# Designing a minibinder against a Pseudomonadota nuclease

The target is a nuclease from Pseudomonadota: MGHWFLYLLECRDGSYYAGISTDVEARFRAHLAGKGARYTRAHPPLRILGMRVYADRAAASRAEWQIKQQPRERKLAWLLHAGETRP

The starting binder: MRKLSEEEKKEIYERYKKFGPSIYSIFKDKEALYELEYKDGSKIYVFKDKEGKLTYSYEDKNGNPLVIGGNFKEENKIKEYLKSIFPSKKLN

All structures and binding effects here are computed estimates that await experimental confirmation.

## T55→W/Y56→F/V67→L

This mutant is predicted to bind far more weakly than the starting sequence, which remains the working design. Binder V67, on strand 4, originally rests against target R52 and L80, while on strand 3, Y56 grazes target L80 and T55 has no steady partner. The mutant cannot be placed reliably, so the cause is unclear.

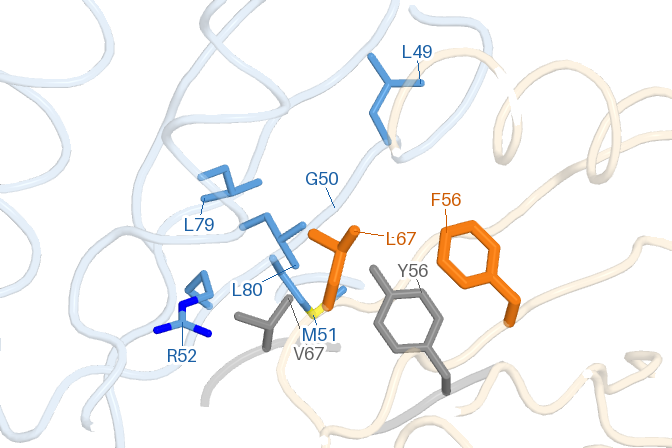
V67→L and Y56→F near target R52 and L80, with old side chains gray, new ones orange and target residues blue. The close-ups each come from a single predicted structure, whose polar contacts are dashed; the text follows the consensus of the predictions, so the two can differ.

## S22→K/K43→A/K79→F

These changes are predicted to make a poorer binder. On helix 2, K22 gains a salt bridge to target D23 but gives up serine's hydrogen bond to the target T22 backbone, and binder I26 leaves target F5. The other changes lie outside the interface. An exposed salt bridge competes with water and may not repay such losses.

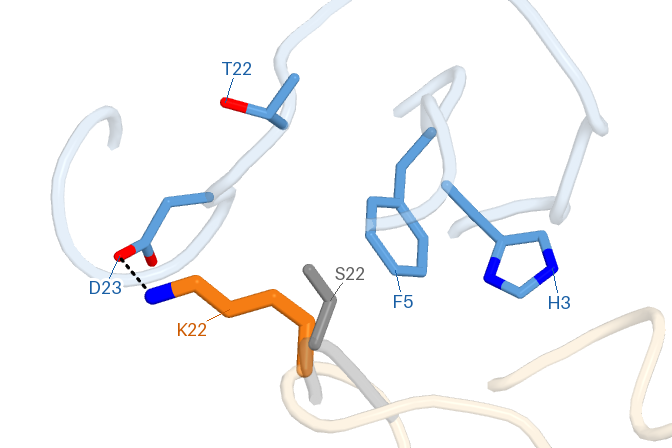
S22→K beside target F5, T22 and D23.

## V67→A/K83→N/I85→V

Predicted binding strength is lower than for the working design. The smaller A67 keeps target L80 but loses target R52, and binder I26 again leaves target F5. On helix 3, V85 preserves isoleucine's contacts with target L80 and H81, while position 83 has none. Thinner packing may contribute, though no change is isolated.

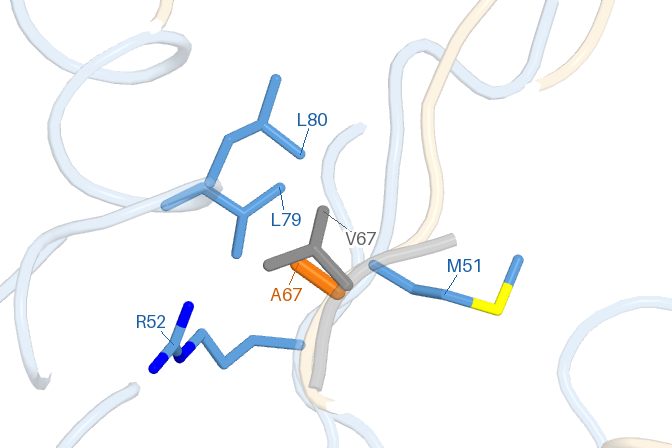
V67→A near target R52 and L80.

## F19→L/F86→H/K89→R

Predicted recognition of the target is about equal to the working design's, so the mutant is not kept. H86 still meets target H81, and R89 preserves the salt bridge to target E84. On helix 1, L19 largely loses phenylalanine's hold on target H3 and V53, but binder I23 picks up both, perhaps compensating.

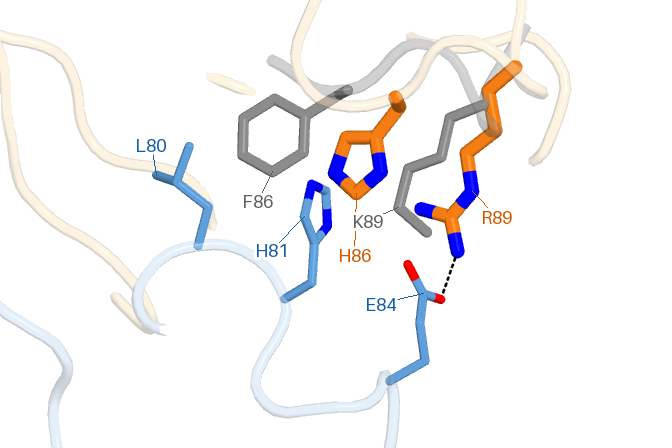
F86→H and K89→R near target H81 and E84.

## F19→Y/L66→Y/I68→R

Introducing these changes sharply lowers predicted binding, and no reliable complex emerges. In the working design, binder L66 and I68 form backbone hydrogen bonds with target V53 and M51, pairing strand with strand. I68 also lies against the M51 side chain, a nonpolar neighbor that may suit a charged arginine poorly.

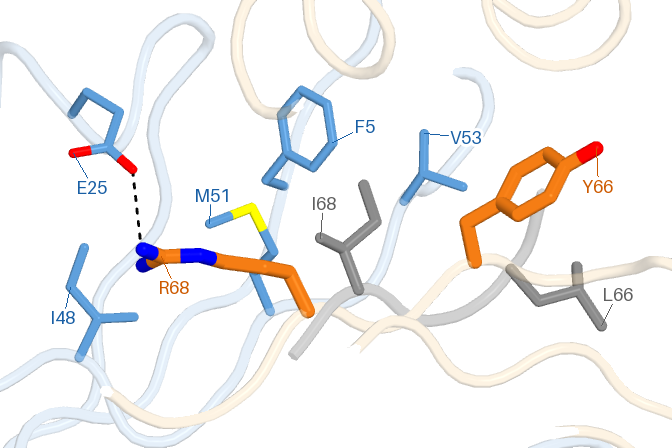
I68→R and L66→Y near target M51 and V53.

## F19→A/G69→V/K89→I

This mutant is expected to bind far more weakly, with no dependable placement on the target. It removes the ring that meets target H3 and V53 and the charge that pairs with target E84. Valine also adds bulk where binder G69 skims target L49 and G50, possibly crowding the paired strands.

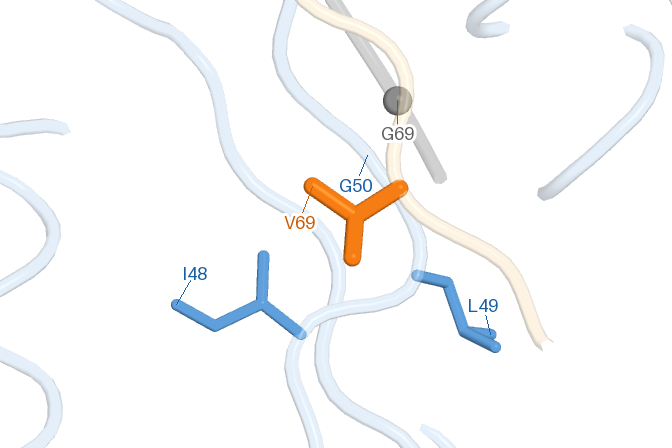
G69→V near target I48, L49 and G50, with the mutant laid onto the earlier design's pose.

## F19→Y/L66→V/K89→I

The predicted result is a much poorer binder. V66 keeps the backbone bond to target V53, but Y19 retains only target H3, and I89 cannot form the salt bridge. The binder shifts, breaking hydrogen bonds from its S22 and I85 to target T22 and H81. Strand pairing alone appears insufficient.

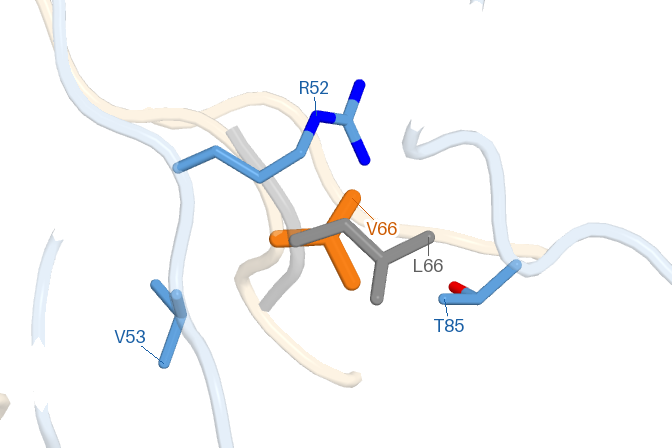
L66→V beside target R52 and V53.

## I26→F/I68→V/F86→H

Computed binding strength is higher, and this mutant becomes the working design. The binder shifts, with F26 meeting target I48 and M51 where isoleucine met F5. V68 keeps its backbone bond and packing with target M51, and binder S22 now hydrogen-bonds to the backbone of target V24 instead of T22. Binder H86 and I85 lose their contacts around target H81. A broad ring covering nonpolar side chains plausibly helps, but the changes share the credit.

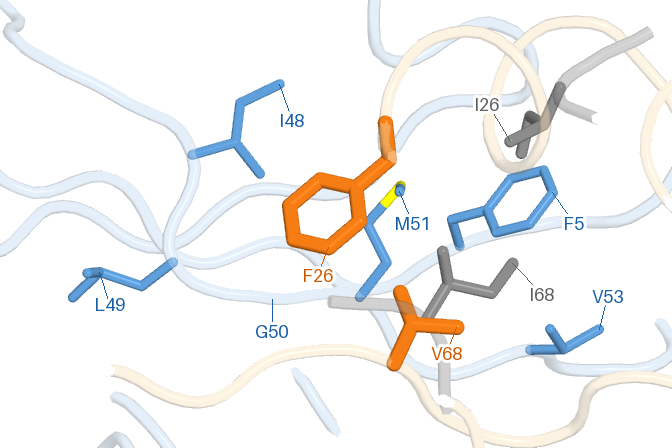
I68→V and I26→F near target F5, I48 and M51.

## T55→W/Y56→F/F72→L

Predicted recognition improves over the working design, and these changes are carried forward too. Unlike threonine, W55 reaches target R47 and L49; its large ring suits both arginine's flat end and leucine's nonpolar surface. F56 leaves target L80, and position 72 has no steady contact. As the binder shifts, its I23, Y58 and I85 gain target M51, A82 and A77, respectively.

T55→W/Y56→F also appeared in the first mutant, so the pair's value seems to depend on the rest of the sequence.

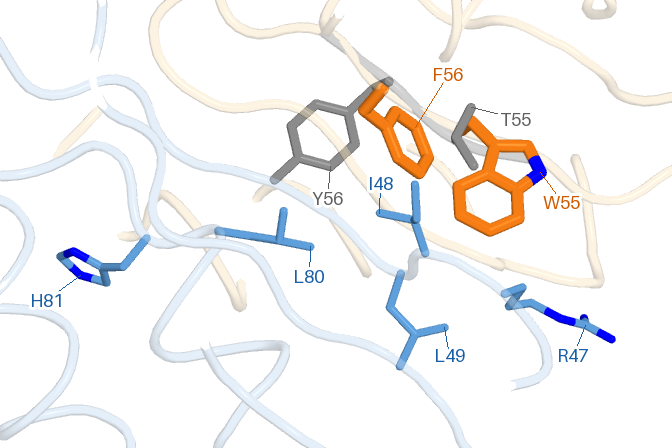
T55→W and Y56→F with target R47, L49 and L80.

## S22→L/V67→A/Y81→N

Against the new working design, this mutant is predicted to bind far more weakly. L22 touches more of the target but cannot make serine's hydrogen bond to target V24. Binder I23 loses target F5 and M51, and binder S25 loses target E25, suggesting that the bulk unsettles helix 2. A67 keeps its partners, and N81 gives up only faint contacts.

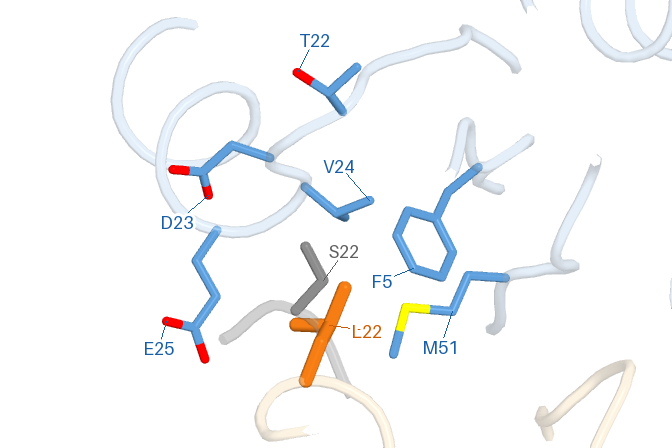
S22→L among target F5, V24, E25 and M51.

## Y58→S/Y81→W/P87→L

These changes leave a poorer binder in the prediction. S58 lacks the reach that brought tyrosine to target A82, and L87 loses proline's contact with target H81, only brushing E84. Despite its size, W81 merely grazes target L80. Weaker coverage of the target's H81–A82 loop may explain the decline.

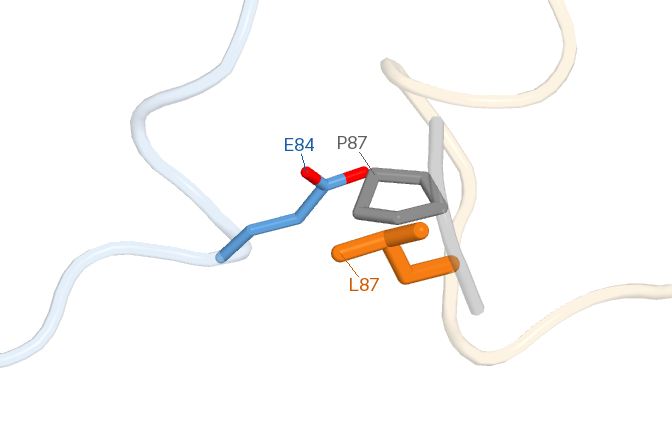
P87→L near target E84, with the old binder laid onto the new pose.

## I23→A/G69→A/N71→F

Modelled binding strength is far below the working design's. A23 loses isoleucine's packing against target F5 and M51, A69 only brushes target M51, and F71 trades target L49 for E25 and I48. The binder shifts, pulling its F19 from target V53 and its W55 from target L49. The new ring apparently cannot offset these nonpolar losses.

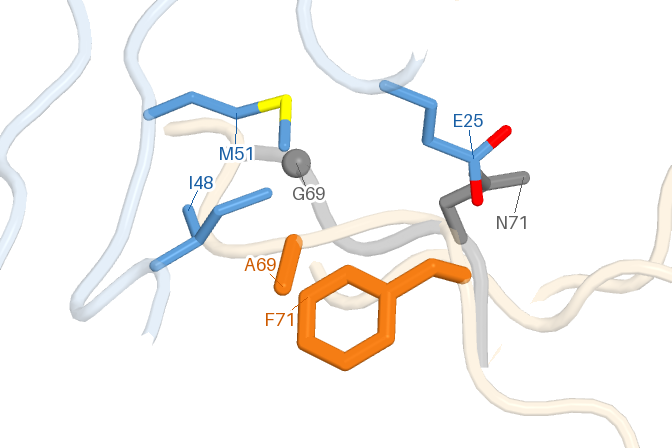
N71→F and G69→A near target E25, I48 and M51, with the old binder laid onto the new pose.

## V67→A/I85→V/S88→I

Predicted recognition is roughly equal to that of the working design, which stays. A67 still meets target R52 and L80. V85 keeps target A77 but loses L80 and the backbone bond to A82, while I88 gains target T85 and R86, possibly balancing the loss. Alanine can therefore be tolerated at position 67, although it appeared in mutants that fared worse.

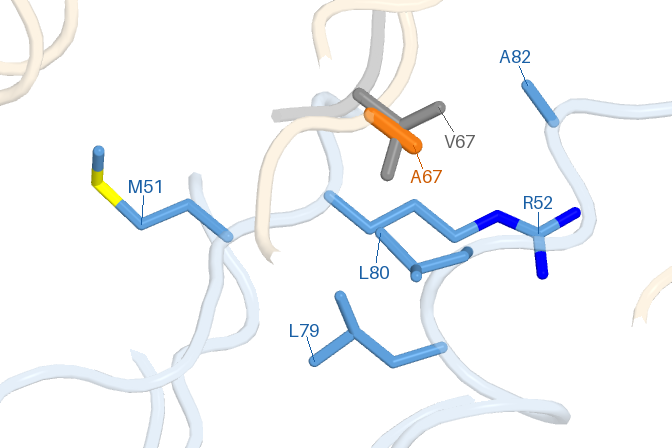
V67→A near target R52, L80 and A82.

## F19→V/N71→I/I85→K

Introducing this set greatly lowers predicted binding. V19 loses target V53 and scarcely reaches H3, and I71 loses target L49. K85 makes a backbone hydrogen bond to target H81 but abandons isoleucine's contacts with target A77, L80 and A82. That nonpolar patch probably suits lysine poorly, though all three positions lose packing.

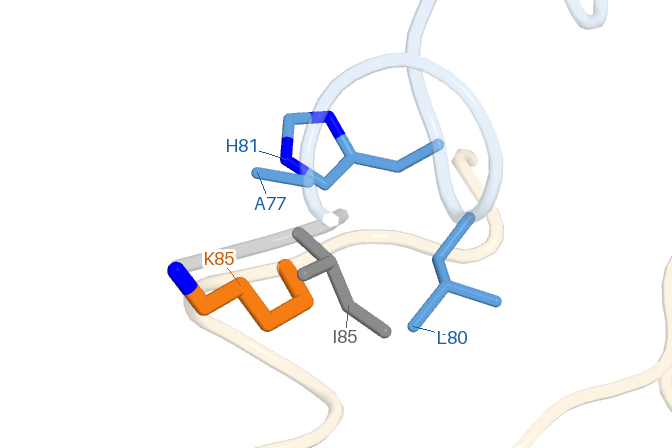
I85→K near target A77, L80 and H81.

## I23→R/F26→W/W55→F

This mutant is computed to bind much more weakly. W26 keeps target I48 and M51 and adds L49, but R23 loses target F5 and M51, and the smaller F55 reaches neither target R47 nor L49. The losses at binder positions 23 and 55 are the likelier cause, leaving the merit of W26 unresolved.

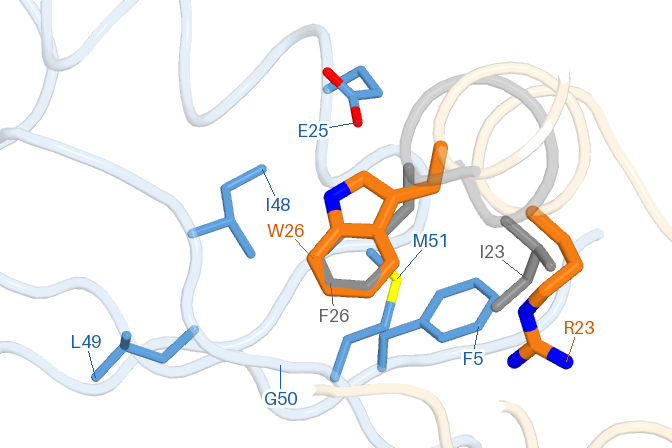
F26→W and I23→R near target F5, I48, L49 and M51.

## K53→M/L66→F/Y81→R

The prediction is for a far poorer binder. M53 removes a positive charge near target R47, which should ease repulsion, and R81 loses only faint contacts. However, F66 lies against target R52 without the backbone bond to V53. The binder shifts, and its S22 and I23 lose target V24 and M51. Disturbed strand pairing may outweigh any electrostatic relief.

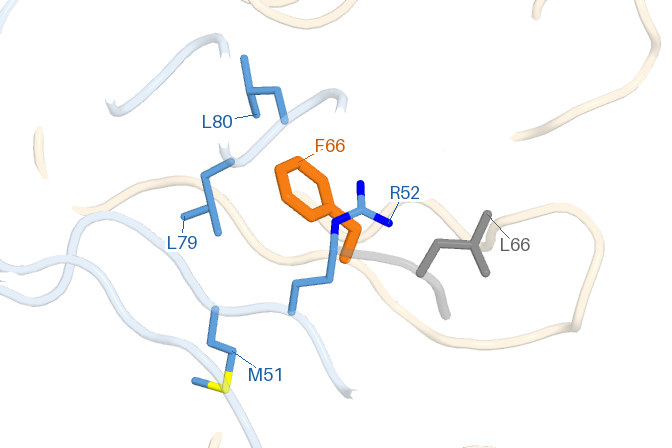
L66→F near target M51 and R52, with the old binder laid onto the new pose.

## F19→V/P87→V/K89→Y

Binding strength is predicted to be far lower than for the working design. V19 loses target H3 and V53, V87 loses target H81, and Y89 only skims target L80 and H81. The binder shifts, and its Y58 and I85 leave target A82 and A77. Loosening separate parts of the interface together probably explains the drop.

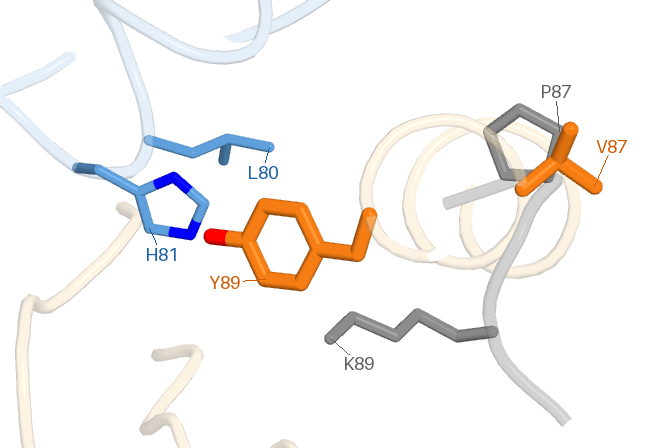
K89→Y and P87→V near target L80 and H81, with the old binder laid onto the new pose.

## What this target wants from a binder

The best design carries I26→F/T55→W/Y56→F/I68→V/F72→L/F86→H. It is predicted to bind far better than the start, with a confidently modelled interface.

Its sequence: MRKLSEEEKKEIYERYKKFGPSIYSFFKDKEALYELEYKDGSKIYVFKDKEGKLWFSYEDKNGNPLVVGGNLKEENKIKEYLKSIHPSKKLN

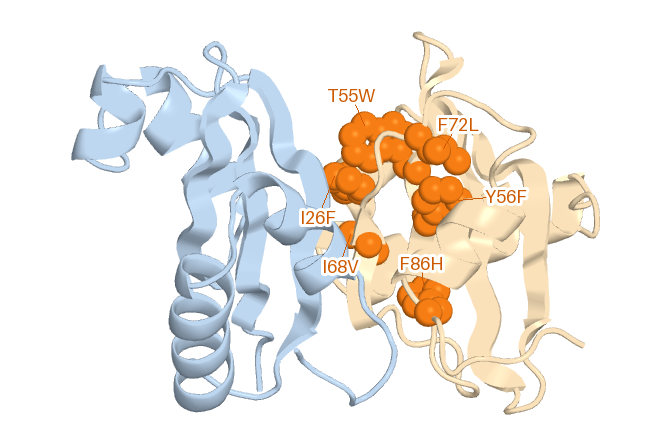
The final complex, with the target pale blue, the binder pale orange and side chains that differ from the start as orange spheres.

The predictions favor backbone pairing of binder positions 66, 68 and 70 with target V53, M51 and L49, surrounded by nonpolar packing. Binder F19 covers target H3 and V53, I23 covers target F5 and M51, and F26 covers target I48 and M51. A large ring at position 55 reaches target R47 and L49.

Small polar side chains appear to suit binder positions 22 and 25, where serines hydrogen-bond to target V24 and E25. Elsewhere, binder V67 meets target R52 and L80, N71 meets target L49, and nonpolar I85 lies against target A77 and L80. Binder Y58, H86 and P87 cover the target's H81–A82 loop.

The predictions argue against charges at binder positions 23, 68 and 85, bulk at 22 or 69, rings at 66, and alanine, valine or tyrosine at 19. Because every mutant combines several changes, these preferences remain inferences.